Scientist: The target is bacterial glutaredoxin: MAKVVIYTVDYCPYCNKAKKLLKEKCIEFEDHDITANETEGRKQLGEMLGIEGRVSVPQIIINGKHIGGYTDLKALDESGKLDELFNSPTN

The starting nanobody, numbered sequentially like the target, is: EVQLVESGGGLVQTGDSLRLSCAASGSTDGTYAMAWFRQAPGKQRELVARVYLNGRIDYADFAKVRFTISRDTAKQTVYLQMSSLRPEDTAVYYCAVKELFSEYWGQGTQVTVSS

Computed backbone of the complex, before any changes:
Amino acid sequence: MAKVVIYTVDYCPYCNKAKKLLKEKCIEFEDHDITANETEGRKQLGEMLGIEGRVSVPQIIINGKHIGGYTDLKALDESGKLDELFNSPTN
Amino acid sequence: EVQLVESGGGLVQTGDSLRLSCAASGSTDGTYAMAWFRQAPGKQRELVARVYLNGRIDYADFAKVRFTISRDTAKQTVYLQMSSLRPEDTAVYYCAVKELFSEYWGQGTQVTVSS
Repeated sequence: MAKVVIYTVDYCPYCNKAKKLLKEKCIEFEDHDITANETEGRKQLGEMLGIEGRVSVPQIIINGKHIGGYTDLKALDESGKLDELFNSPTN
Repeated sequence: EVQLVESGGGLVQTGDSLRLSCAASGSTDGTYAMAWFRQAPGKQRELVARVYLNGRIDYADFAKVRFTISRDTAKQTVYLQMSSLRPEDTAVYYCAVKELFSEYWGQGTQVTVSS
């Protein structure tokens, strides 16, 4: 089964859009809200993901694979590939 | 909390190959970067190779030609294929995992390369 992890800050409109999309598709996700330590959180997120420079939110990971941000999640959904991930076991 | 178990070390001869493995377990969502470090006696621990979540890989200069890092995300396992081993590669090899705000280390596996 696929697992969704998302990194967010609480005031971010695209973070809220990403969570809304997942909820509408009945997809469970783990939300890591970094608002309380945002500057260091964005730095550490870049070091984990392999991103240099500015690290945006949200950052979305499915089955340990880095998907990107909201626009990437939306594109995955619009192509039907998001539904495919949750209809098949990971191999 | 993430637990790391390295394996595959041992005593080999110059020119031999070894494959190290590191399995990650415990309370993790599979969201982390993984790396191999090594520490020879009396020296500082140094990076060998790192694989990031986005697929980017960094190698230390000494490792670029002879070593290959890879990850099996489904098994939460990282590998280090070491080829053309030399006596100067003798060290304890450590697996490390970077999550957000946390870094975890294995106990290490000894690699000894004889002449």

Colleague: Every structure and binding outcome here is a prediction from a modeled interface, not a measurement.

Scientist: If we swap in p.Leu53Phe/p.Leu100Ile, does the binder hold on any differently?

Colleague: Yes, its predicted hold is far weaker. Binder Leu53 originally rests against target Met48, Leu49 and Ile61, and binder Leu100 against target Tyr7, Gln44 and Leu45. Reshaping these side chains may spoil the fit, but the variant has no reliable pose to show how.

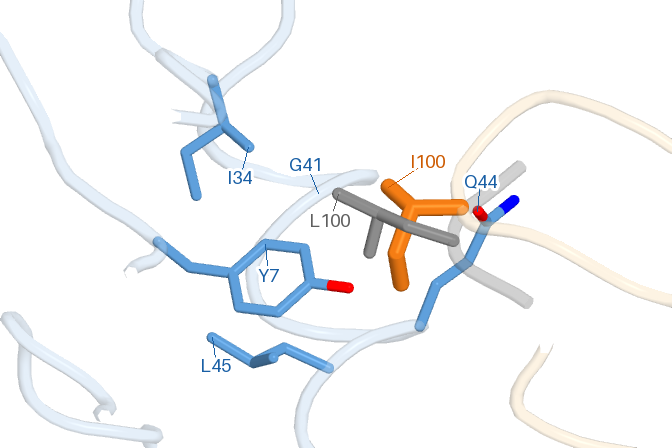
Binder p.Leu100Ile (old side chain gray, new orange) beside target Tyr7, Gln44 and Leu45 (blue). The close-ups each come from a single predicted structure, whose polar contacts are dashed; only those that persist from model to model count as bonds in the text.

Scientist: Would ordering p.Asp29Ser/p.Thr31Ala give me a better binder?

Colleague: Yes, a far better one is predicted, and both mutations carry forward. Binder Ser29 still meets target Lys3 but removes a negative charge near target Glu30. Binder Ala31 gains a backbone hydrogen bond to target Tyr7 and packing against Tyr7, Met48 and Leu49. Less repulsion and a snugger nonpolar fit could both contribute.

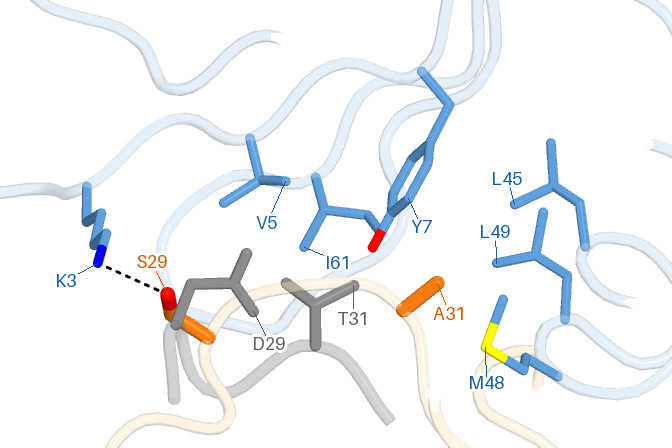
Binder p.Asp29Ser/p.Thr31Ala beside target Lys3, Tyr7, Met48 and Leu49.

Scientist: What's the binding verdict on p.Gly30Asn/p.Phe101Lys?

Colleague: Unfavorable: far weaker predicted binding, with no trustworthy pose. Binder Gly30 grazes target Val5, Tyr7 and Ile61, while binder Phe101 covers target Asn37, Glu40, Gly41 and Gln44. Crowding by asparagine or loss of the ring could be responsible.

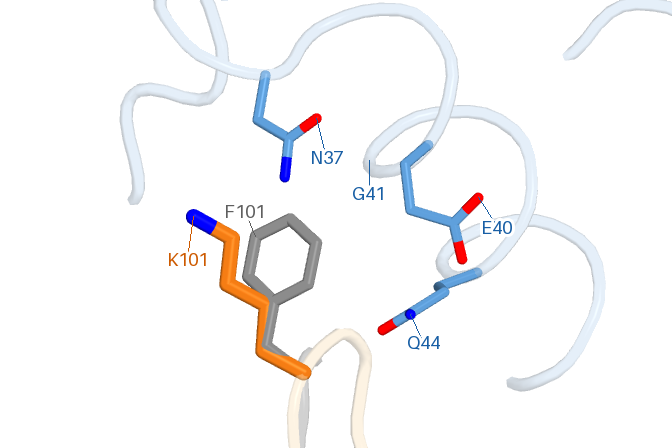
Binder p.Phe101Lys, overlaid on the earlier pose, near target Glu40 and Gln44.

Scientist: Does p.Ala33Phe/p.Tyr52Ser change the hold?

Colleague: Yes, it is predicted to hold better, becoming the best design so far. Binder Phe33 reaches target Glu47 as well as Met48, while binder Ser52 trades tyrosine's packing for a hydrogen bond to the target's Glu47 backbone. Relocating the aromatic bulk may suit this helix, despite hydrogen bonds lost elsewhere.

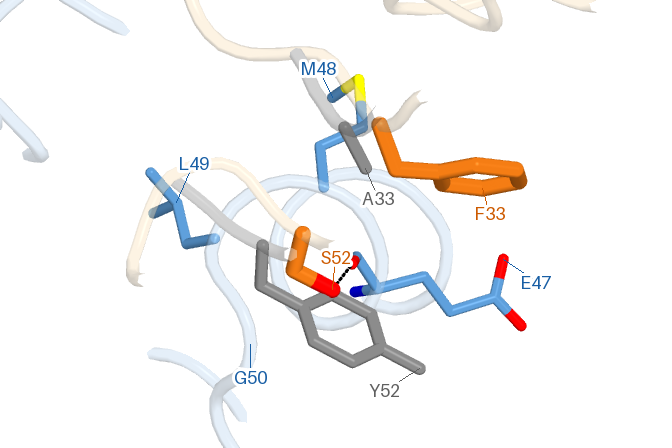
Binder p.Ala33Phe/p.Tyr52Ser beside target Glu47, Met48 and Leu49.

Scientist: Would p.Ser29Asp/p.Phe33Ala be a better one to order?

Colleague: No, it is predicted to be far worse. Binder Asp29 forms a salt bridge with target Lys3, but binder Ala33 no longer reaches target Glu47. The bridge apparently cannot repay the lost packing, the cost of restoring the charge, or both.

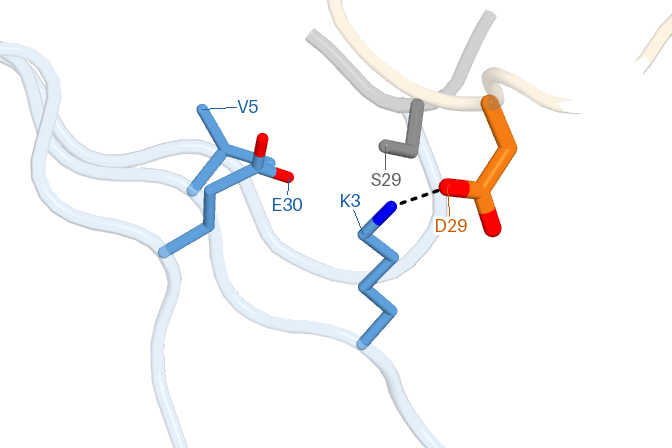
Binder p.Ser29Asp beside target Lys3, Val5 and Glu30.

Scientist: What's the verdict on p.Phe33Tyr/p.Phe101Tyr?

Colleague: Indifferent: no real predicted change, so neither is kept. Binder Tyr33 packs as phenylalanine does. Binder Tyr101 leaves the target's Gln44 patch, while binder Arg50 gains a salt bridge to target Glu47, so losses and gains may cancel.

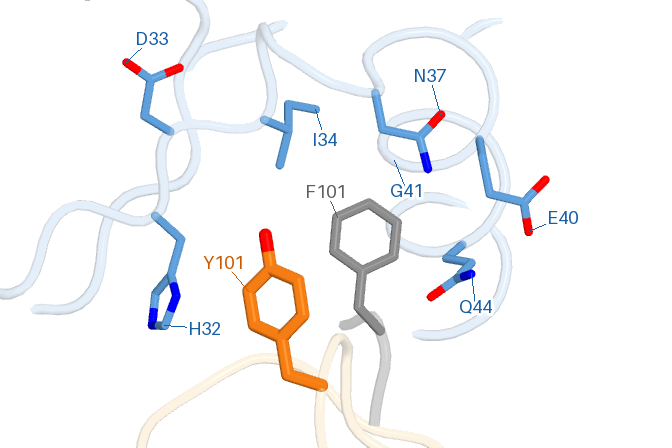
Binder p.Phe101Tyr beside target His32, Ile34 and Gln44.

Scientist: With p.Tyr32Phe/p.Asn54Phe, does the binder hold differently?

Colleague: Yes, its modeled hold drops sharply, and its placement is uncertain. Binder Tyr32 only brushes target Met48, whereas binder Asn54 hydrogen-bonds to the target's Leu49 backbone. A phenylalanine side chain cannot make that bond, a plausible cause that this pair doesn't isolate.

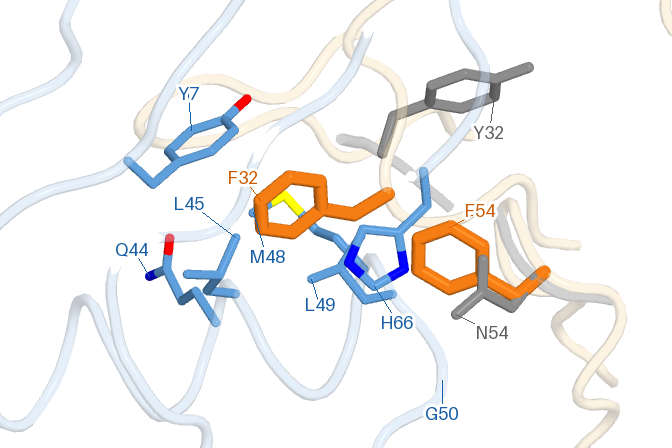
Binder p.Tyr32Phe/p.Asn54Phe, overlaid on the earlier pose, near target Met48 and Leu49.

Scientist: Would ordering p.Leu100Phe/p.Phe101Tyr improve on what I have?

Colleague: No, a worse binder is expected. Binder Phe100 keeps leucine's contacts and adds target Gln44, but binder Tyr101 loses phenylalanine's packing and its backbone hydrogen bond to that glutamine. This time, gains elsewhere seem insufficient.

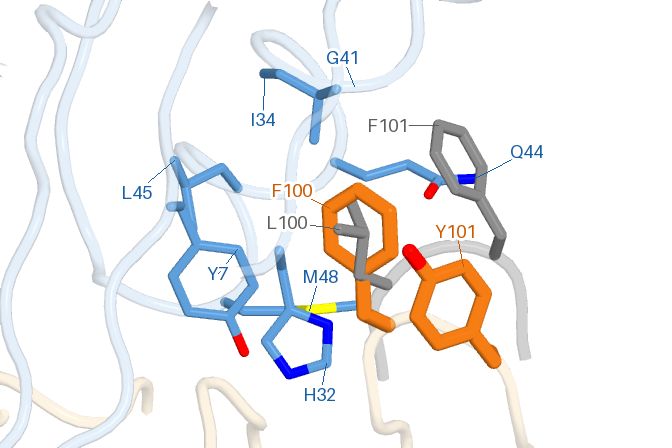
Binder p.Leu100Phe/p.Phe101Tyr beside target Tyr7, Ile34 and Gln44.

Scientist: And the verdict on p.Tyr32Asn?

Colleague: Favorable: stronger predicted binding, making this the best design so far. Either binder residue merely skims target Met48. Binder Lys98 gains packing against target Gln44 and binder Ser52 loses its hydrogen bond, so the contacts don't clearly explain the gain.

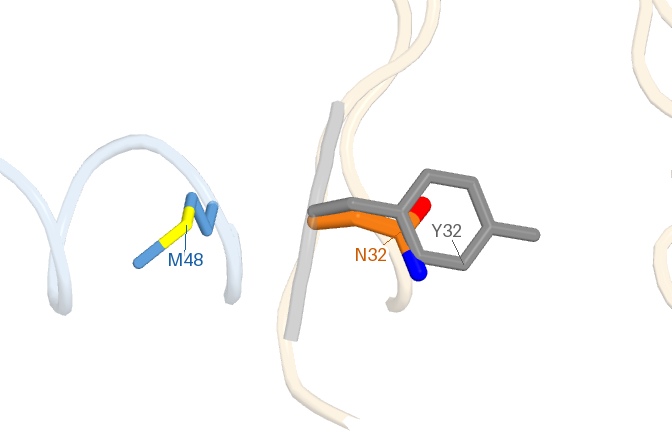
Binder p.Tyr32Asn beside target Met48.

Scientist: If we swap in p.Phe101Gly, does the hold change?

Colleague: Yes, it loosens in the prediction. Binder Phe101 lies across target Asn37, Glu40, Gly41 and Gln44, whereas glycine makes no lasting contact. The ring probably supplies useful packing, and glycine may also make the loop floppier.

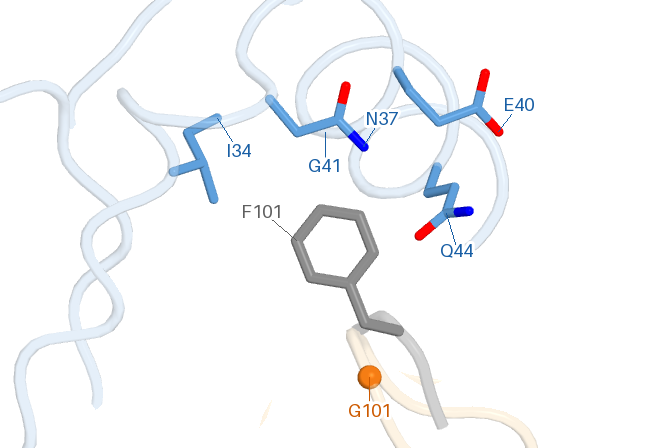
Binder p.Phe101Gly beside target Asn37, Glu40, Gly41 and Gln44.

Scientist: Would p.Glu99Gln/p.Leu100Ile give me a better binder?

Colleague: No, an equivalent one is predicted, and it isn't kept. Binder residue 99 stays peripheral, and Ile100 retains leucine's contacts with target Tyr7, His32, Ile34, Gly41 and Met48. That tolerance points toward p.Leu53Phe as the first variant's problem, though the backgrounds differ.

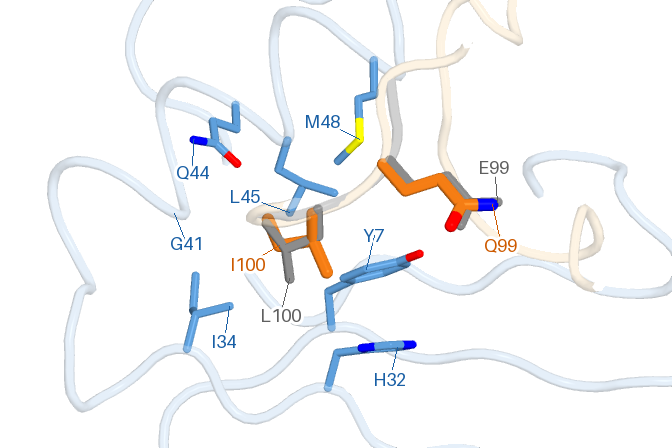
Binder p.Glu99Gln/p.Leu100Ile beside target Tyr7, Ile34 and Met48.

Scientist: What's the binding verdict on p.Leu53Gln/p.Glu99Tyr?

Colleague: Unfavorable: much weaker computed binding, without a dependable pose. Binder Leu53 pairs backbones with target Met48 and leans on target Leu49. Polar glutamine may suit that greasy spot poorly, although the bulky binder Tyr99 could also interfere.

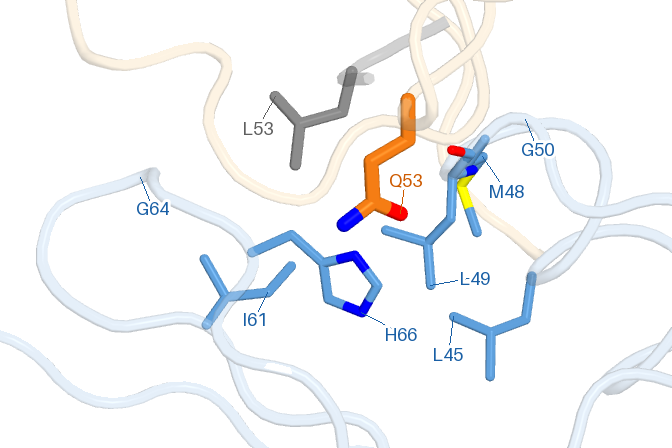
Binder p.Leu53Gln, overlaid on the earlier pose, near target Met48 and Leu49.

Scientist: Does p.Ser29Asn/p.Ser52Asn alter the grip?

Colleague: Yes, the predicted grip weakens. Binder Asn29 only grazes target Lys3, where serine packs. Binder Asn52 hydrogen-bonds to the target's Glu47 backbone and shifts its packing from Leu49 to Met48. Smaller side chains may fit better at one or both positions.

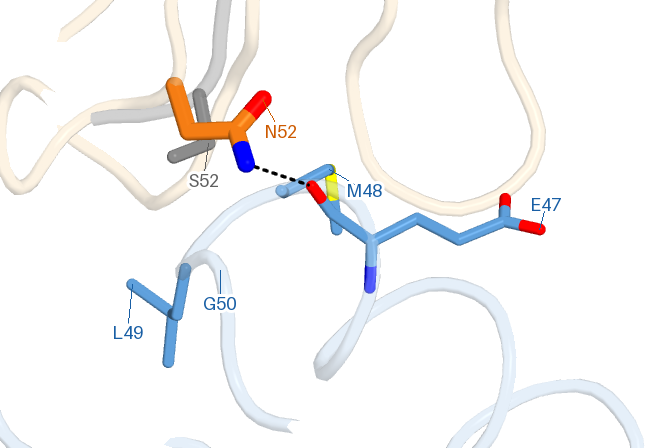
Binder p.Ser52Asn beside target Glu47, Met48 and Leu49.

Scientist: Would ordering p.Arg56Tyr/p.Leu100Arg be an improvement?

Colleague: No, it is predicted to be far worse, with no credible pose. Tyrosine cannot reproduce binder Arg56's salt bridge to target Glu52, and binder Arg100 brings charge to a largely nonpolar patch. Either could hurt.

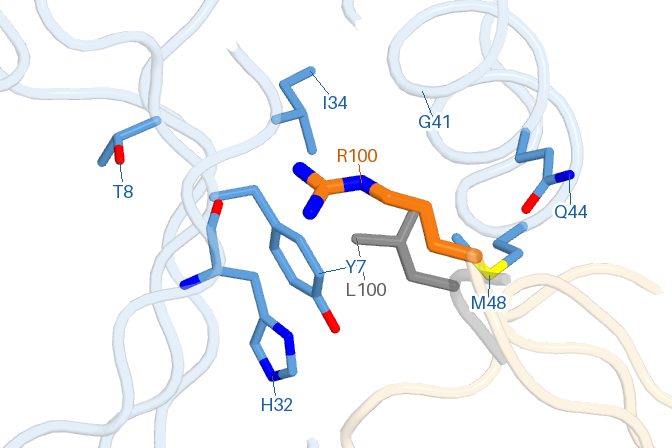
Binder p.Leu100Arg, overlaid on the earlier pose, near target Tyr7, Ile34 and Met48.

Scientist: What's the verdict on p.Ser102Thr?

Colleague: Indifferent: predicted binding is about the same, so serine stays. Neither binder residue touches the target consistently, which probably leaves the added methyl group little to do.

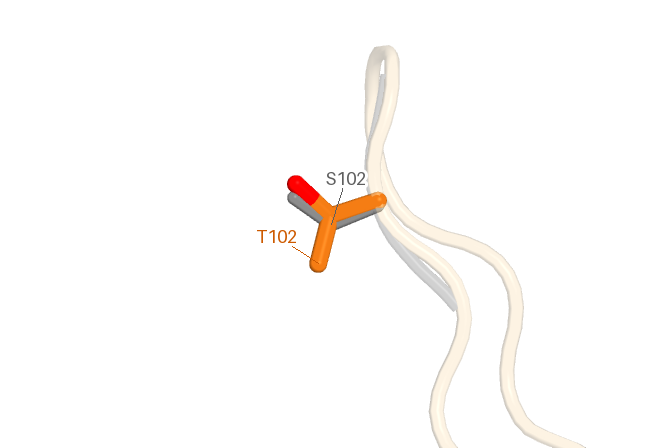
Binder p.Ser102Thr, with no target residue near enough to draw.

Scientist: If we swap in p.Gly30Asp, does it hold differently?

Colleague: Yes, far more weakly in the model. Binder Gly30 sits lightly against target Val5, Tyr7 and Ile61. Aspartate puts a negative charge near target Glu30, so repulsion is a likely cause, perhaps along with crowding.

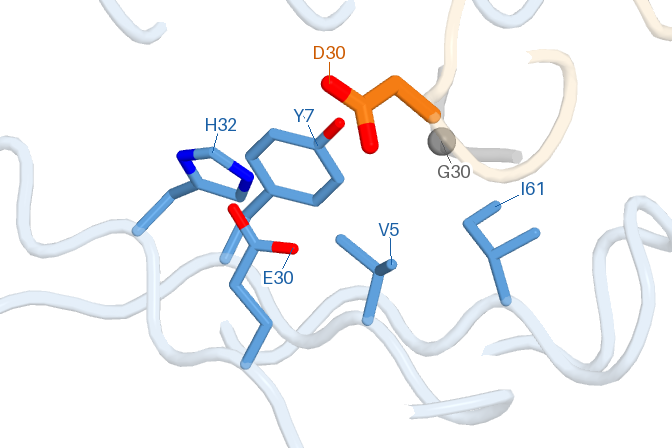
Binder p.Gly30Asp beside target Val5, Tyr7 and Glu30.

Scientist: Would p.Phe33Lys/p.Lys98Thr give me a better binder?

Colleague: No, a far worse one is expected. Binder Lys33 forms a salt bridge with target Glu47 and still meets Met48, while binder Thr98 loses the packing against target Gln44. The charge pair seems a poor substitute for the ring, the lost contact, or both.

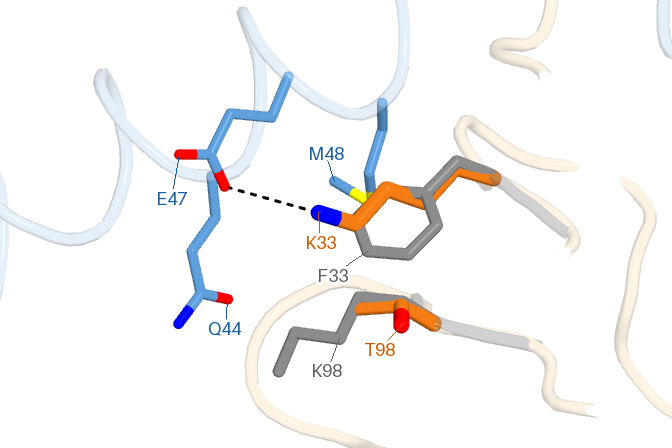
Binder p.Phe33Lys/p.Lys98Thr beside target Gln44, Glu47 and Met48.

Scientist: What's the binding verdict on p.Asn54Gln?

Colleague: Unfavorable: far weaker predicted binding. Binder Asn54 rests on target Leu49 and hydrogen-bonds to its backbone. Glutamine carries the same amide one carbon farther out and engages target His66 instead, suggesting that exact reach matters.

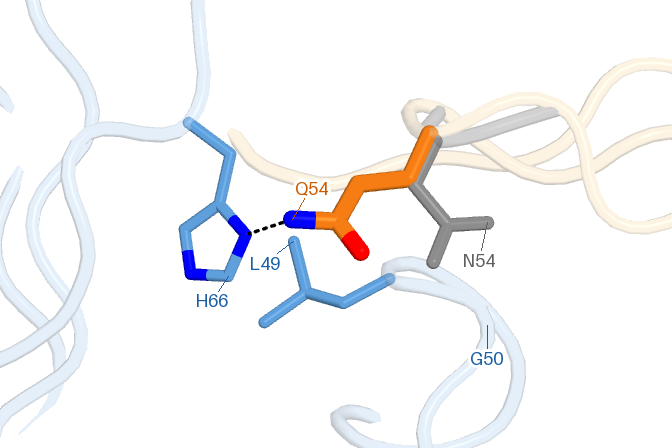
Binder p.Asn54Gln beside target Leu49, Gly50 and His66.

Scientist: Does p.Ser29Asn/p.Leu100Arg change the hold?

Colleague: Yes, the predicted hold is much weaker. Binder Asn29 keeps contact with target Lys3, but binder Arg100 only skims the patch leucine fills, and binder Phe33, Lys98 and Phe101 each lose packing. Arginine is the likelier cause, though it never appears alone.

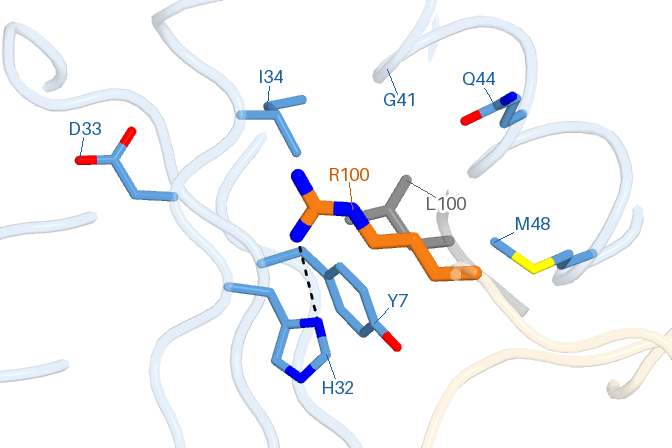
Binder p.Leu100Arg beside target Tyr7, His32, Ile34 and Met48.

Scientist: Which design is best overall?

Colleague: The one carrying p.Asp29Ser/p.Thr31Ala/p.Tyr32Asn/p.Ala33Phe/p.Tyr52Ser. Its interface is confidently modeled, and it is predicted to bind far better than the start. Its sequence is: EVQLVESGGGLVQTGDSLRLSCAASGSTSGANFMAWFRQAPGKQRELVARVSLNGRIDYADFAKVRFTISRDTAKQTVYLQMSSLRPEDTAVYYCAVKELFSEYWGQGTQVTVSS

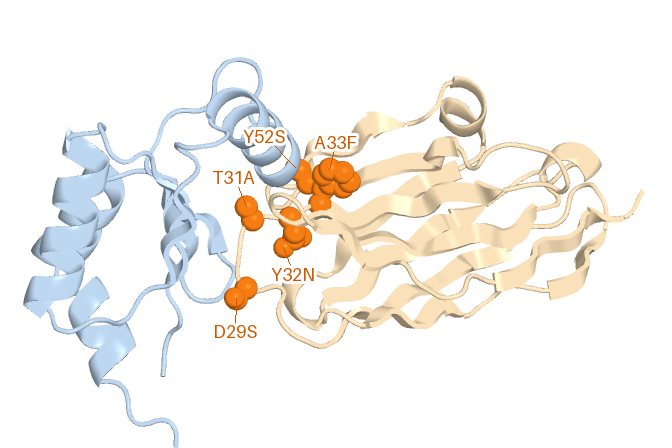
The final complex, with the target pale blue, the binder pale orange and mutated side chains as orange spheres.

Scientist: So what does this target want from a binder?

Colleague: The predictions favor nonpolar packing around target Tyr7, Met48 and Leu49, supplied by the binder's small Ala31, an aromatic ring at 33, Leu53, and leucine or isoleucine at 100. Binder Phe101 and Lys98 cover target Gln44, binder Asn54 has the reach for the target's Leu49 backbone, and binder Arg56 pairs with target Glu52. The favored binder also has serines at 29 and 52 and, for unclear reasons, Asn32.

On the binder, they argue against negative charge near target Glu30, longer side chains at 54 and stripping the ring from 101. Paired mutations also suggest avoiding arginine at 100, lysine at 33 and replacements for Leu53. A new salt bridge or hydrogen bond does not by itself ensure better predicted binding.